Engineer: The target is a helix-turn-helix transcriptional regulator from Aromatoleum.

Its sequence: MDTAMHEAATSKVITLSPQAEAAIVFWSAPMDSMHTAQTVCAVTGMAFNTLTNWRSQGEGPKSVRRGGRAYYRKSDVLAWMQGE

The starting design, a 64-residue minibinder: SEEEVRRILEEMERKASDPEDYRHLRRARQLGAELLAAGLPEIALRTARQMYLVFERLRRRRAR

This is the structural model for those sequences.
Amino acid sequence: MDTAMHEAATSKVITLSPQAEAAIVFWSAPMDSMHTAQTVCAVTGMAFNTLTNWRSQGEGPKSVRRGGRAYYRKSDVLAWMQGE
Amino acid sequence: SEEEVRRILEEMERKASDPEDYRHLRRARQLGAELLAAGLPEIALRTARQMYLVFERLRRRRAR
Repeated sequence: MDTAMHEAATSKVITLSPQAEAAIVFWSAPMDSMHTAQTVCAVTGMAFNTLTNWRSQGEGPKSVRRGGRAYYRKSDVLAWMQGE
Repeated sequence: SEEEVRRILEEMERKASDPEDYRHLRRARQLGAELLAAGLPEIALRTARQMYLVFERLRRRRAR
């Protein structure tokens, strides 16, 4: 078993950005999963300010507010990306 | 597959014309390369496809 060698090589060669980690989480999650604005920005390529400005204008993926935070359902994000 | 990711990025490059387009392309290239290097070609492809749709959407909004 080369687990230690594999992890060492992975640590040296593959350093996942927060964006890559968010994309892995998003695509691995169920269709009804809820995600933060940061995750949505990572998988769409949108700037955070663009996403928040569009939300305030009634555009962009549908969001649900809970506890003062905006959350985005994976299925709504996908529908928005594929719409228009 | 890695080839389909490349094809999507090449299409973005062909269409890019505005600083925002080139910023988006740069992000898509880096993310695609990271995910492919991590051995996650399906996630890389899904991400590239969706970023392409957003790229087109941003361009269409800009043209309005």

What is the site like?

Analyst: It is mostly helical. The binder's second and third helices cover the target's hydrophobic Ile24, Trp27, Trp54, Trp80 and Met81, and a loop at Gly45. All structures and outcomes here are computed predictions, not laboratory measurements.

Engineer: In the binder, are Arg27 to Ala, Ile43 to Lys, Arg46 to Tyr and Arg61 to Ser together bad news for binding?

Analyst: Yes, the prediction is very bad news. Originally, Arg27 hydrogen-bonds to target Gly45, Ile43 and Arg46 cover target Trp27, and Arg61 pairs with target Glu59. The mutant cannot be placed reliably, and no single replacement can be blamed.

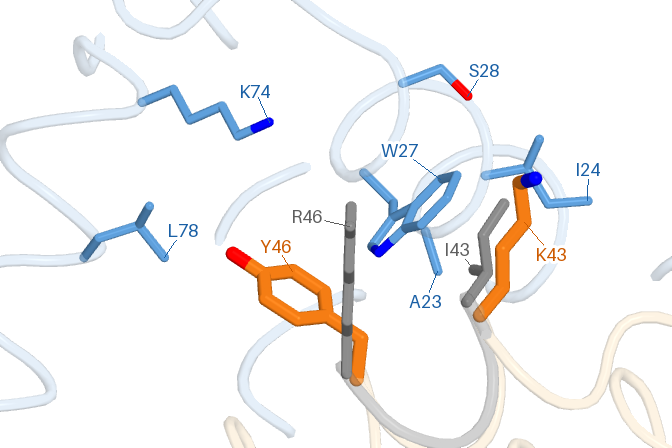
Ile43 to Lys and Arg46 to Tyr near target Ile24 and Trp27, with old side chains gray, new ones orange and target residues blue. Throughout, dashed lines are the polar contacts of just the one model drawn; the text goes by what most predictions agree on, which may be fewer bonds.

Engineer: Does Arg46 to Met with Met51 to Lys reduce affinity?

Analyst: Yes, predicted affinity falls sharply. Position 46 still rests on target Trp27, but Lys51 trades methionine's packing on target Thr44 for contact with Gly45 and a bond to Ala42's backbone. Binder Arg27 loses its bond to the loop. A charge at 51 may fit poorly.

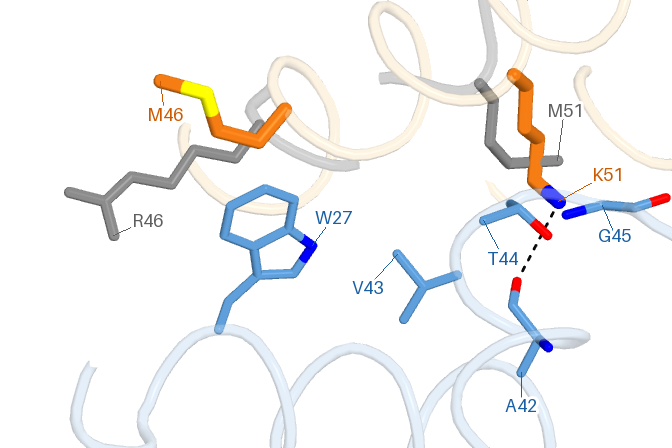
Met51 to Lys and Arg46 to Met, with target Trp27, Ala42 and Thr44.

Engineer: Is the Gln50 to Pro mutant a stronger binder?

Analyst: No, it is modelled as weaker. Proline still touches target Trp27 and Met81, but nearby binder Leu53 and Val54 lose contact with target Gln82 and Met81, respectively. Lacking a backbone amide hydrogen, proline probably disturbs the third helix.

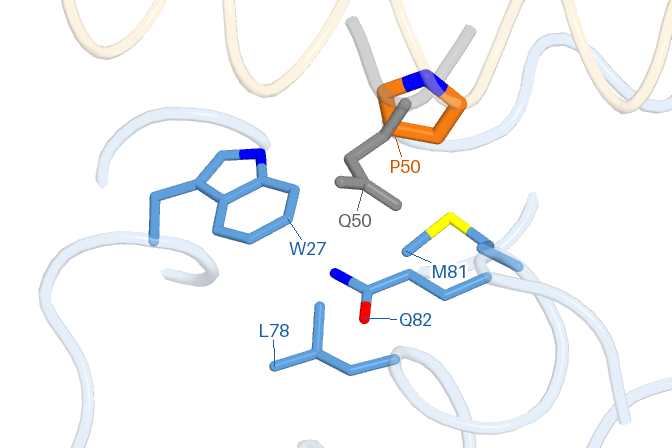
Gln50 to Pro beside target Trp27 and Met81.

Engineer: Should I expect Arg23 to Gly with Arg61 to His to boost binding?

Analyst: Yes, a boost is predicted, and this becomes the working design. His61 stays against target Trp54, exchanging arginine's Glu59 salt bridge and Gln57 bond for a hydrogen bond to Glu59. Binder Leu58 gains contact with target Met46. Position 23 has no lasting contact either way, though its effect cannot be separated out.

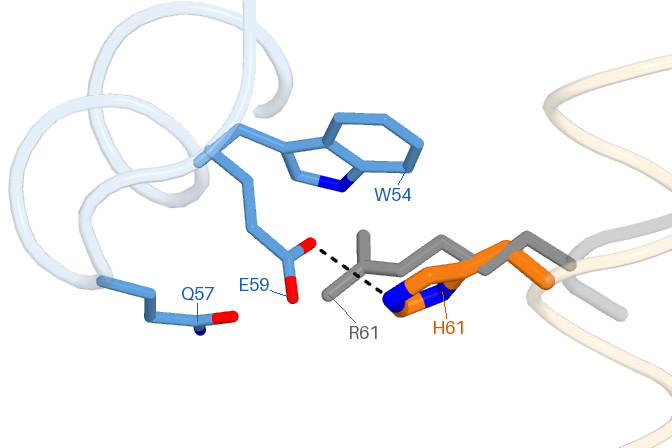
Arg61 to His among target Trp54, Gln57 and Glu59.

Engineer: Does Lys15 to Arg with Met51 to Arg make a weaker or stronger partner?

Analyst: Much weaker, by prediction. Position 15 stays off the interface. Arg51 bonds to the target backbone at Ala42 and Val43, but binder His24 and Arg27 lose their bonds to target Gly45. As with lysine, a long cation here seems to unsettle its neighbours.

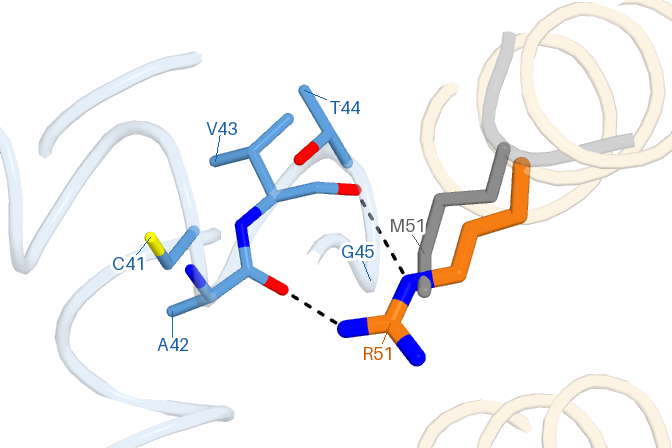
Met51 to Arg beside target Ala42, Val43 and Gly45.

Engineer: Is Leu58 to Met bad news for binding?

Analyst: No, it is predicted to be neither good nor bad. Methionine keeps the contact with target Trp54 and loses Met46, apparently at little cost. The working design retains leucine.

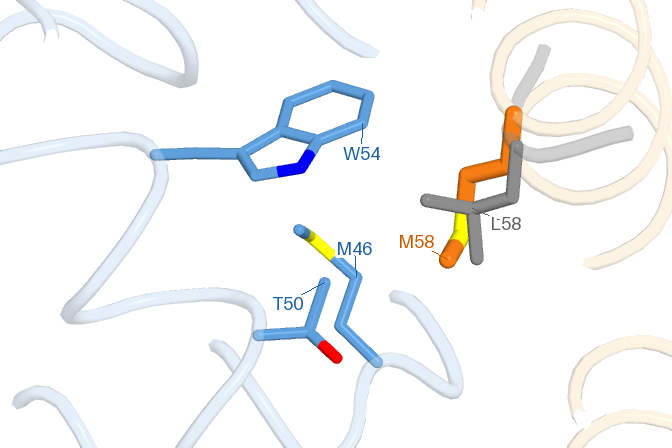
Leu58 to Met near target Met46 and Trp54.

Engineer: Does Ala38 to Glu with Leu58 to Lys reduce affinity?

Analyst: Yes, computed affinity drops. Glu38 settles against target Leu16, which alanine only grazes, while Lys58 keeps target Trp54 and loses Met46. Methionine loses that contact harmlessly, so the cost may come from placing either new charge against hydrophobic surface.

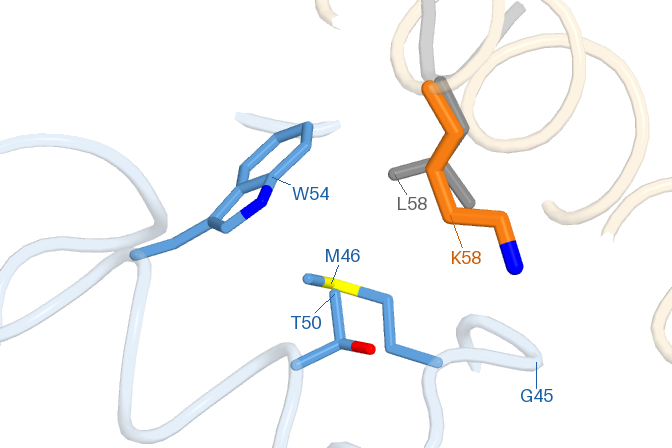
Leu58 to Lys near target Met46 and Trp54.

Engineer: Is the mutant with Gly23 to Arg, Gly32 to Ala, Leu45 to Val and His61 to Arg a stronger binder?

Analyst: No, it is predicted to be far weaker. Arg61 recovers its links to target Gln57 and Glu59, while binder Leu58 loses target Met46. The other replaced positions make no stable target contact, so the interface alone does not explain so large a drop.

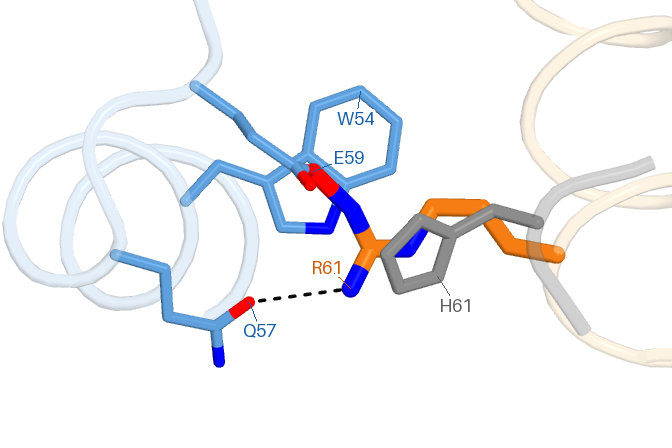
His61 to Arg among target Trp54, Gln57 and Glu59.

Engineer: Should I expect Arg46 to Leu to boost binding?

Analyst: No, expect essentially no change. Both side chains lie against target Trp27, suggesting that arginine contributes its hydrocarbon stretch more than its charge. Arg46 stays.

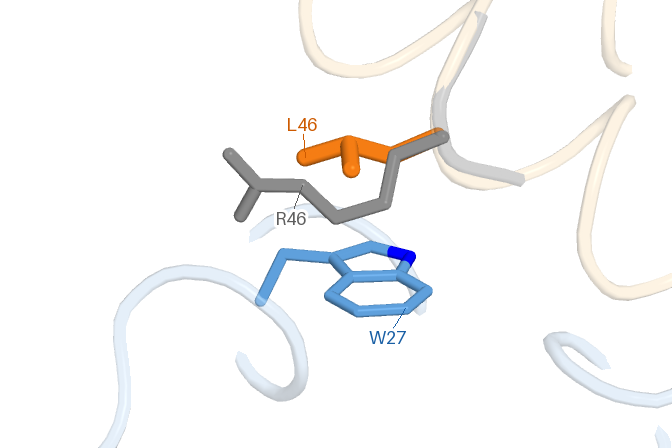
Arg46 to Leu beside target Trp27.

Engineer: Is the Arg27 to Ile mutant a weaker or stronger partner?

Analyst: Far weaker, the prediction says. Isoleucine's side chain cannot replace arginine's hydrogen bond to the target's Gly45 backbone, and it finds no steady partner. Binder Met51 and Leu58 also lose target Gly45 and Met46, so Arg27 probably anchors the binder to this loop.

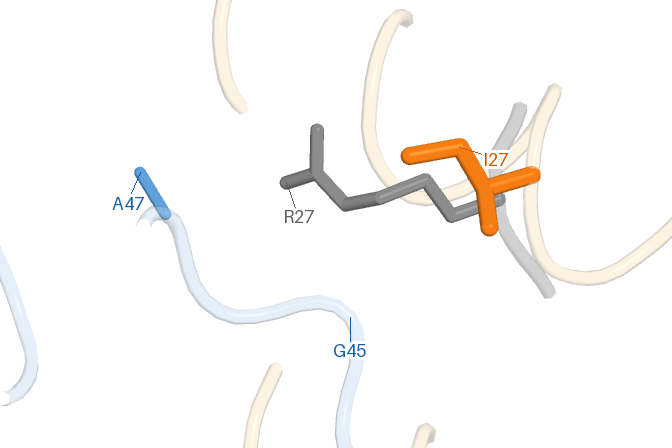
Arg27 to Ile near target Gly45 and Ala47.

Engineer: Are His24 to Gln, Gly32 to Leu, Glu34 to Asp and Leu40 to Phe bad news for binding?

Analyst: No, they are predicted to be good news, and all enter the working design. Gln24 shifts a backbone bond from target Gly45 to Thr44. The shorter Asp34 keeps a bond to target Ser17 but sheds its other contacts, and Phe40 covers target Ile24 as leucine does. Leu32 lacks target contact but may steady the helix. Binder Glu20, Arg27 and Met51 gain target Thr50, Ala47 and Val43, respectively. The credit belongs to the set.

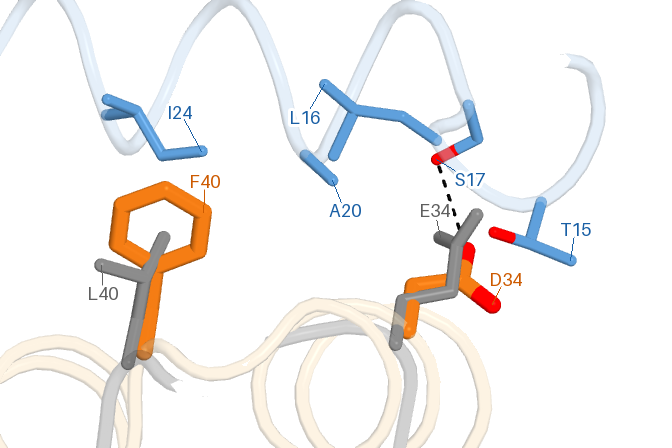
Glu34 to Asp and Leu40 to Phe, with target Ser17, Ala20 and Ile24.

Engineer: Does Arg46 to Trp with Arg57 to Gln reduce affinity?

Analyst: Yes, modelled affinity falls. Trp46 still meets target Trp27. Gln57 bonds to the backbone of target Trp80 and Met81 but lacks arginine's packing against Trp80. That loss or the bulk at 46 could be responsible.

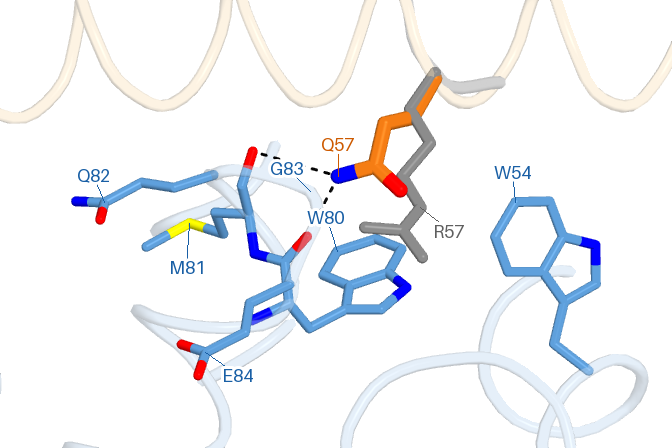
Arg57 to Gln beside target Trp80 and Met81.

Engineer: Is the Met51 to Tyr mutant a stronger binder?

Analyst: No, weaker binding is predicted. Methionine sits on target Val43 and Thr44, whereas tyrosine spreads from Ala42 to Gly45 and bonds to Ala42's backbone. Binder Gln24 loses target Thr44 and Gly45, and binder Arg27 loses target Ala47, suggesting that the ring crowds them out.

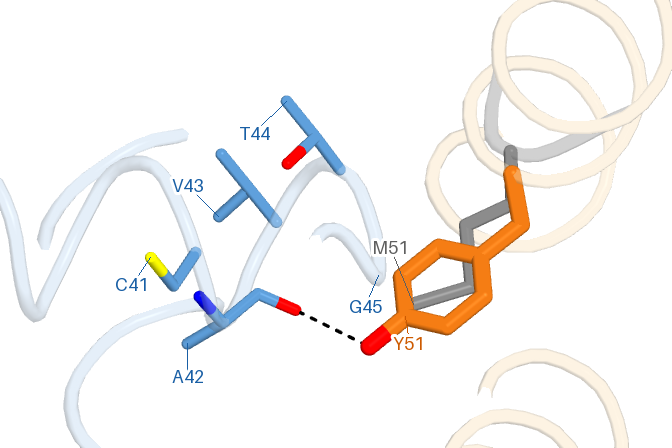
Met51 to Tyr along target Ala42 through Gly45.

Engineer: Should I expect Phe40 to Ile with His61 to Arg to boost binding?

Analyst: No, expect a decline. Ile40 still touches target Ile24 and Arg61 forms a salt bridge with target Glu59, but binder Gln24 slips off target Gly45. Either original ring may simply fit better.

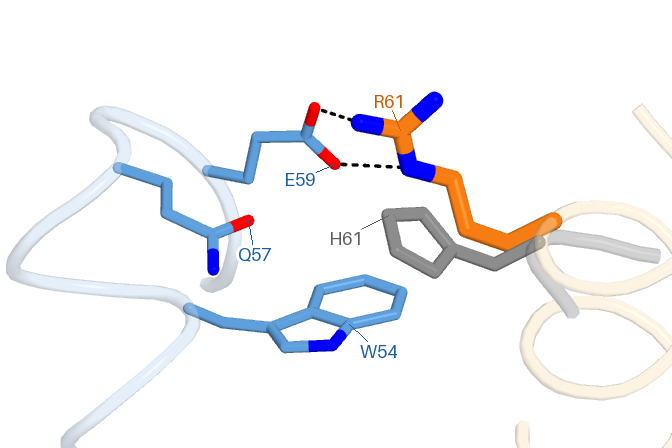
His61 to Arg beside target Trp54 and Glu59.

Engineer: Is the Gln50 to His mutant a weaker or stronger partner?

Analyst: Stronger, by prediction, and it becomes the working design. Histidine preserves the packing against target Trp27 and Met81 and adds a hydrogen bond to Gln82. A polar ring plausibly suits this border between hydrophobic and polar surface.

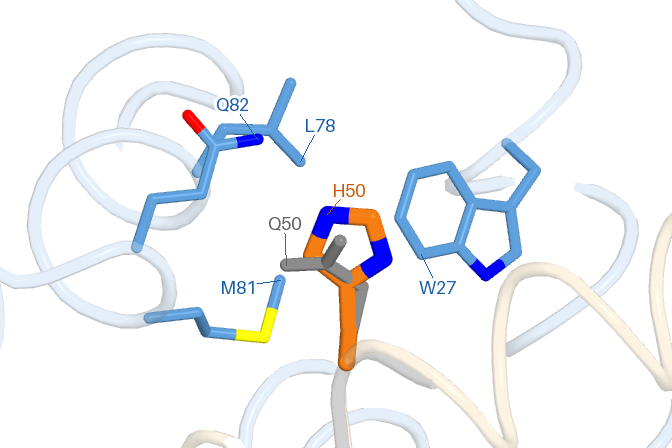
Gln50 to His among target Trp27, Met81 and Gln82.

Engineer: Is Leu53 to Ile with Leu58 to Ala bad news for binding?

Analyst: Yes, bad news is predicted. Ile53 loses target Gln82 and only brushes Met81, while Ala58 keeps target Trp54 but misses Met46. Binder Gln24 and His61 also lose hydrogen bonds. Leucine's reach may matter at either position.

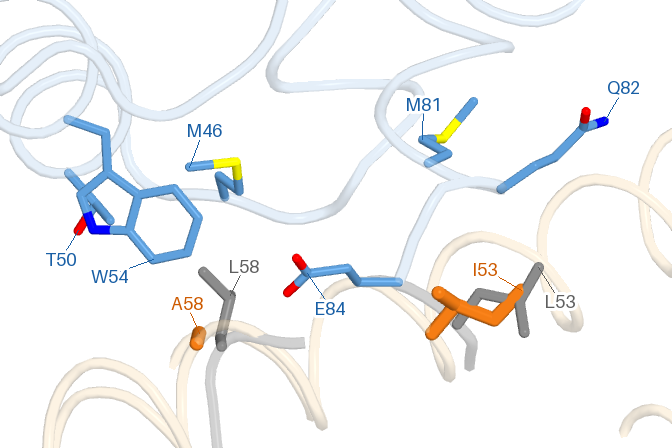
Leu58 to Ala and Leu53 to Ile, with target Met46, Trp54, Met81 and Gln82.

Engineer: Does Val54 to Ser with Arg57 to Asn reduce affinity?

Analyst: Yes, predicted affinity is lower. Asn57 keeps arginine's contacts with target Trp80. Ser54 gains a bond to the target's Thr44 backbone but loses Met46. A small hydroxyl probably suits this hydrophobic cluster poorly, though Asn57 may share the blame.

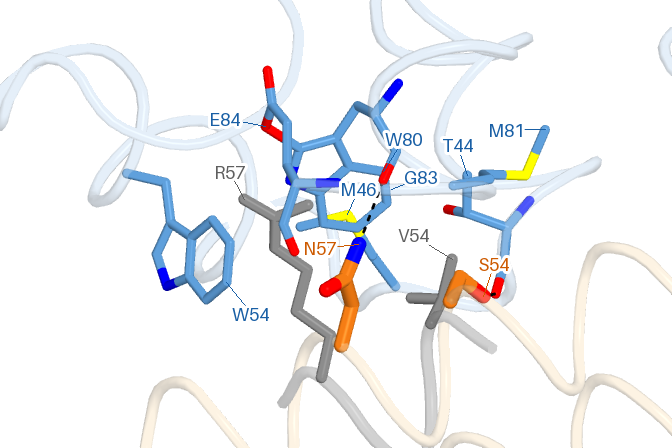
Val54 to Ser and Arg57 to Asn, with target Thr44, Met46 and Trp80.

Engineer: Is the mutant with Arg27 to Asn and Leu53 to Phe a stronger binder?

Analyst: No, it is computed to be much weaker. Asn27 keeps the bond to target Gly45 but loses Ala47, while Phe53 leaves target Gln82 and scarcely reaches Met81. Binder Gln24 loses its contacts, and binder Arg64 its salt bridge to target Glu59. Preserving the Gly45 bond is apparently not enough.

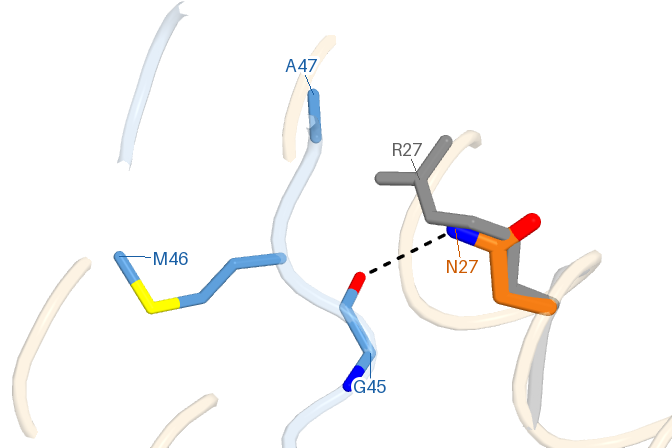
Arg27 to Asn near target Gly45 and Ala47.

Engineer: Which design is best overall?

Analyst: The one carrying Arg23 to Gly, His24 to Gln, Gly32 to Leu, Glu34 to Asp, Leu40 to Phe, Gln50 to His and Arg61 to His. It is predicted to bind far better than the start, with a confidently modelled interface.

Its sequence: SEEEVRRILEEMERKASDPEDYGQLRRARQLLADLLAAGFPEIALRTARHMYLVFERLRRHRAR

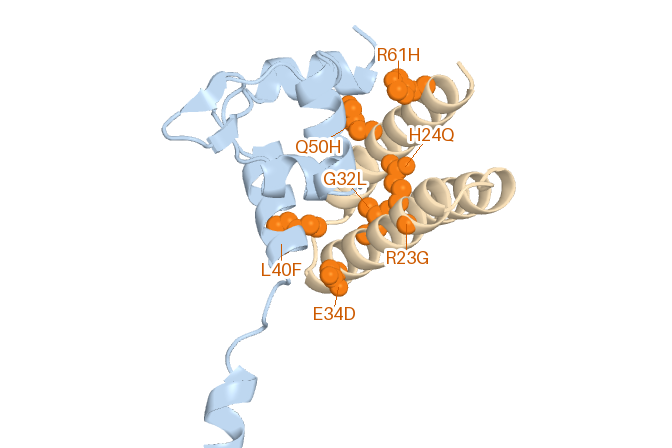
The final complex, with the target pale blue, the binder pale orange and side chains that differ from the start as orange spheres.

Engineer: What does this target want from a binder?

Analyst: The predictions favor hydrogen-bond donors that reach the target backbone at Thr44 and Gly45, supplied by binder Gln24 and especially Arg27, with a flexible, uncharged Met51 alongside. They favor hydrophobic cover from binder Phe40 and Ile43 over target Ile24, and from binder Leu53, Val54 and Leu58 across target Met46, Trp54, Trp80 and Met81, with binder Arg57 lying against that Trp80.

Histidine suits places where a target tryptophan adjoins a polar partner, clearly at binder position 50 and less certainly at 61. Position 46 tolerates leucine, and 58 methionine.

The predictions disfavor replacing Arg27, or putting proline at 50 or tyrosine at 51. Combined replacements also caution against positive charge at 51 or 58, serine at 54 and reshaping Leu53. A new hydrogen bond tends to help when the surrounding contacts survive, and seldom makes up for losing them.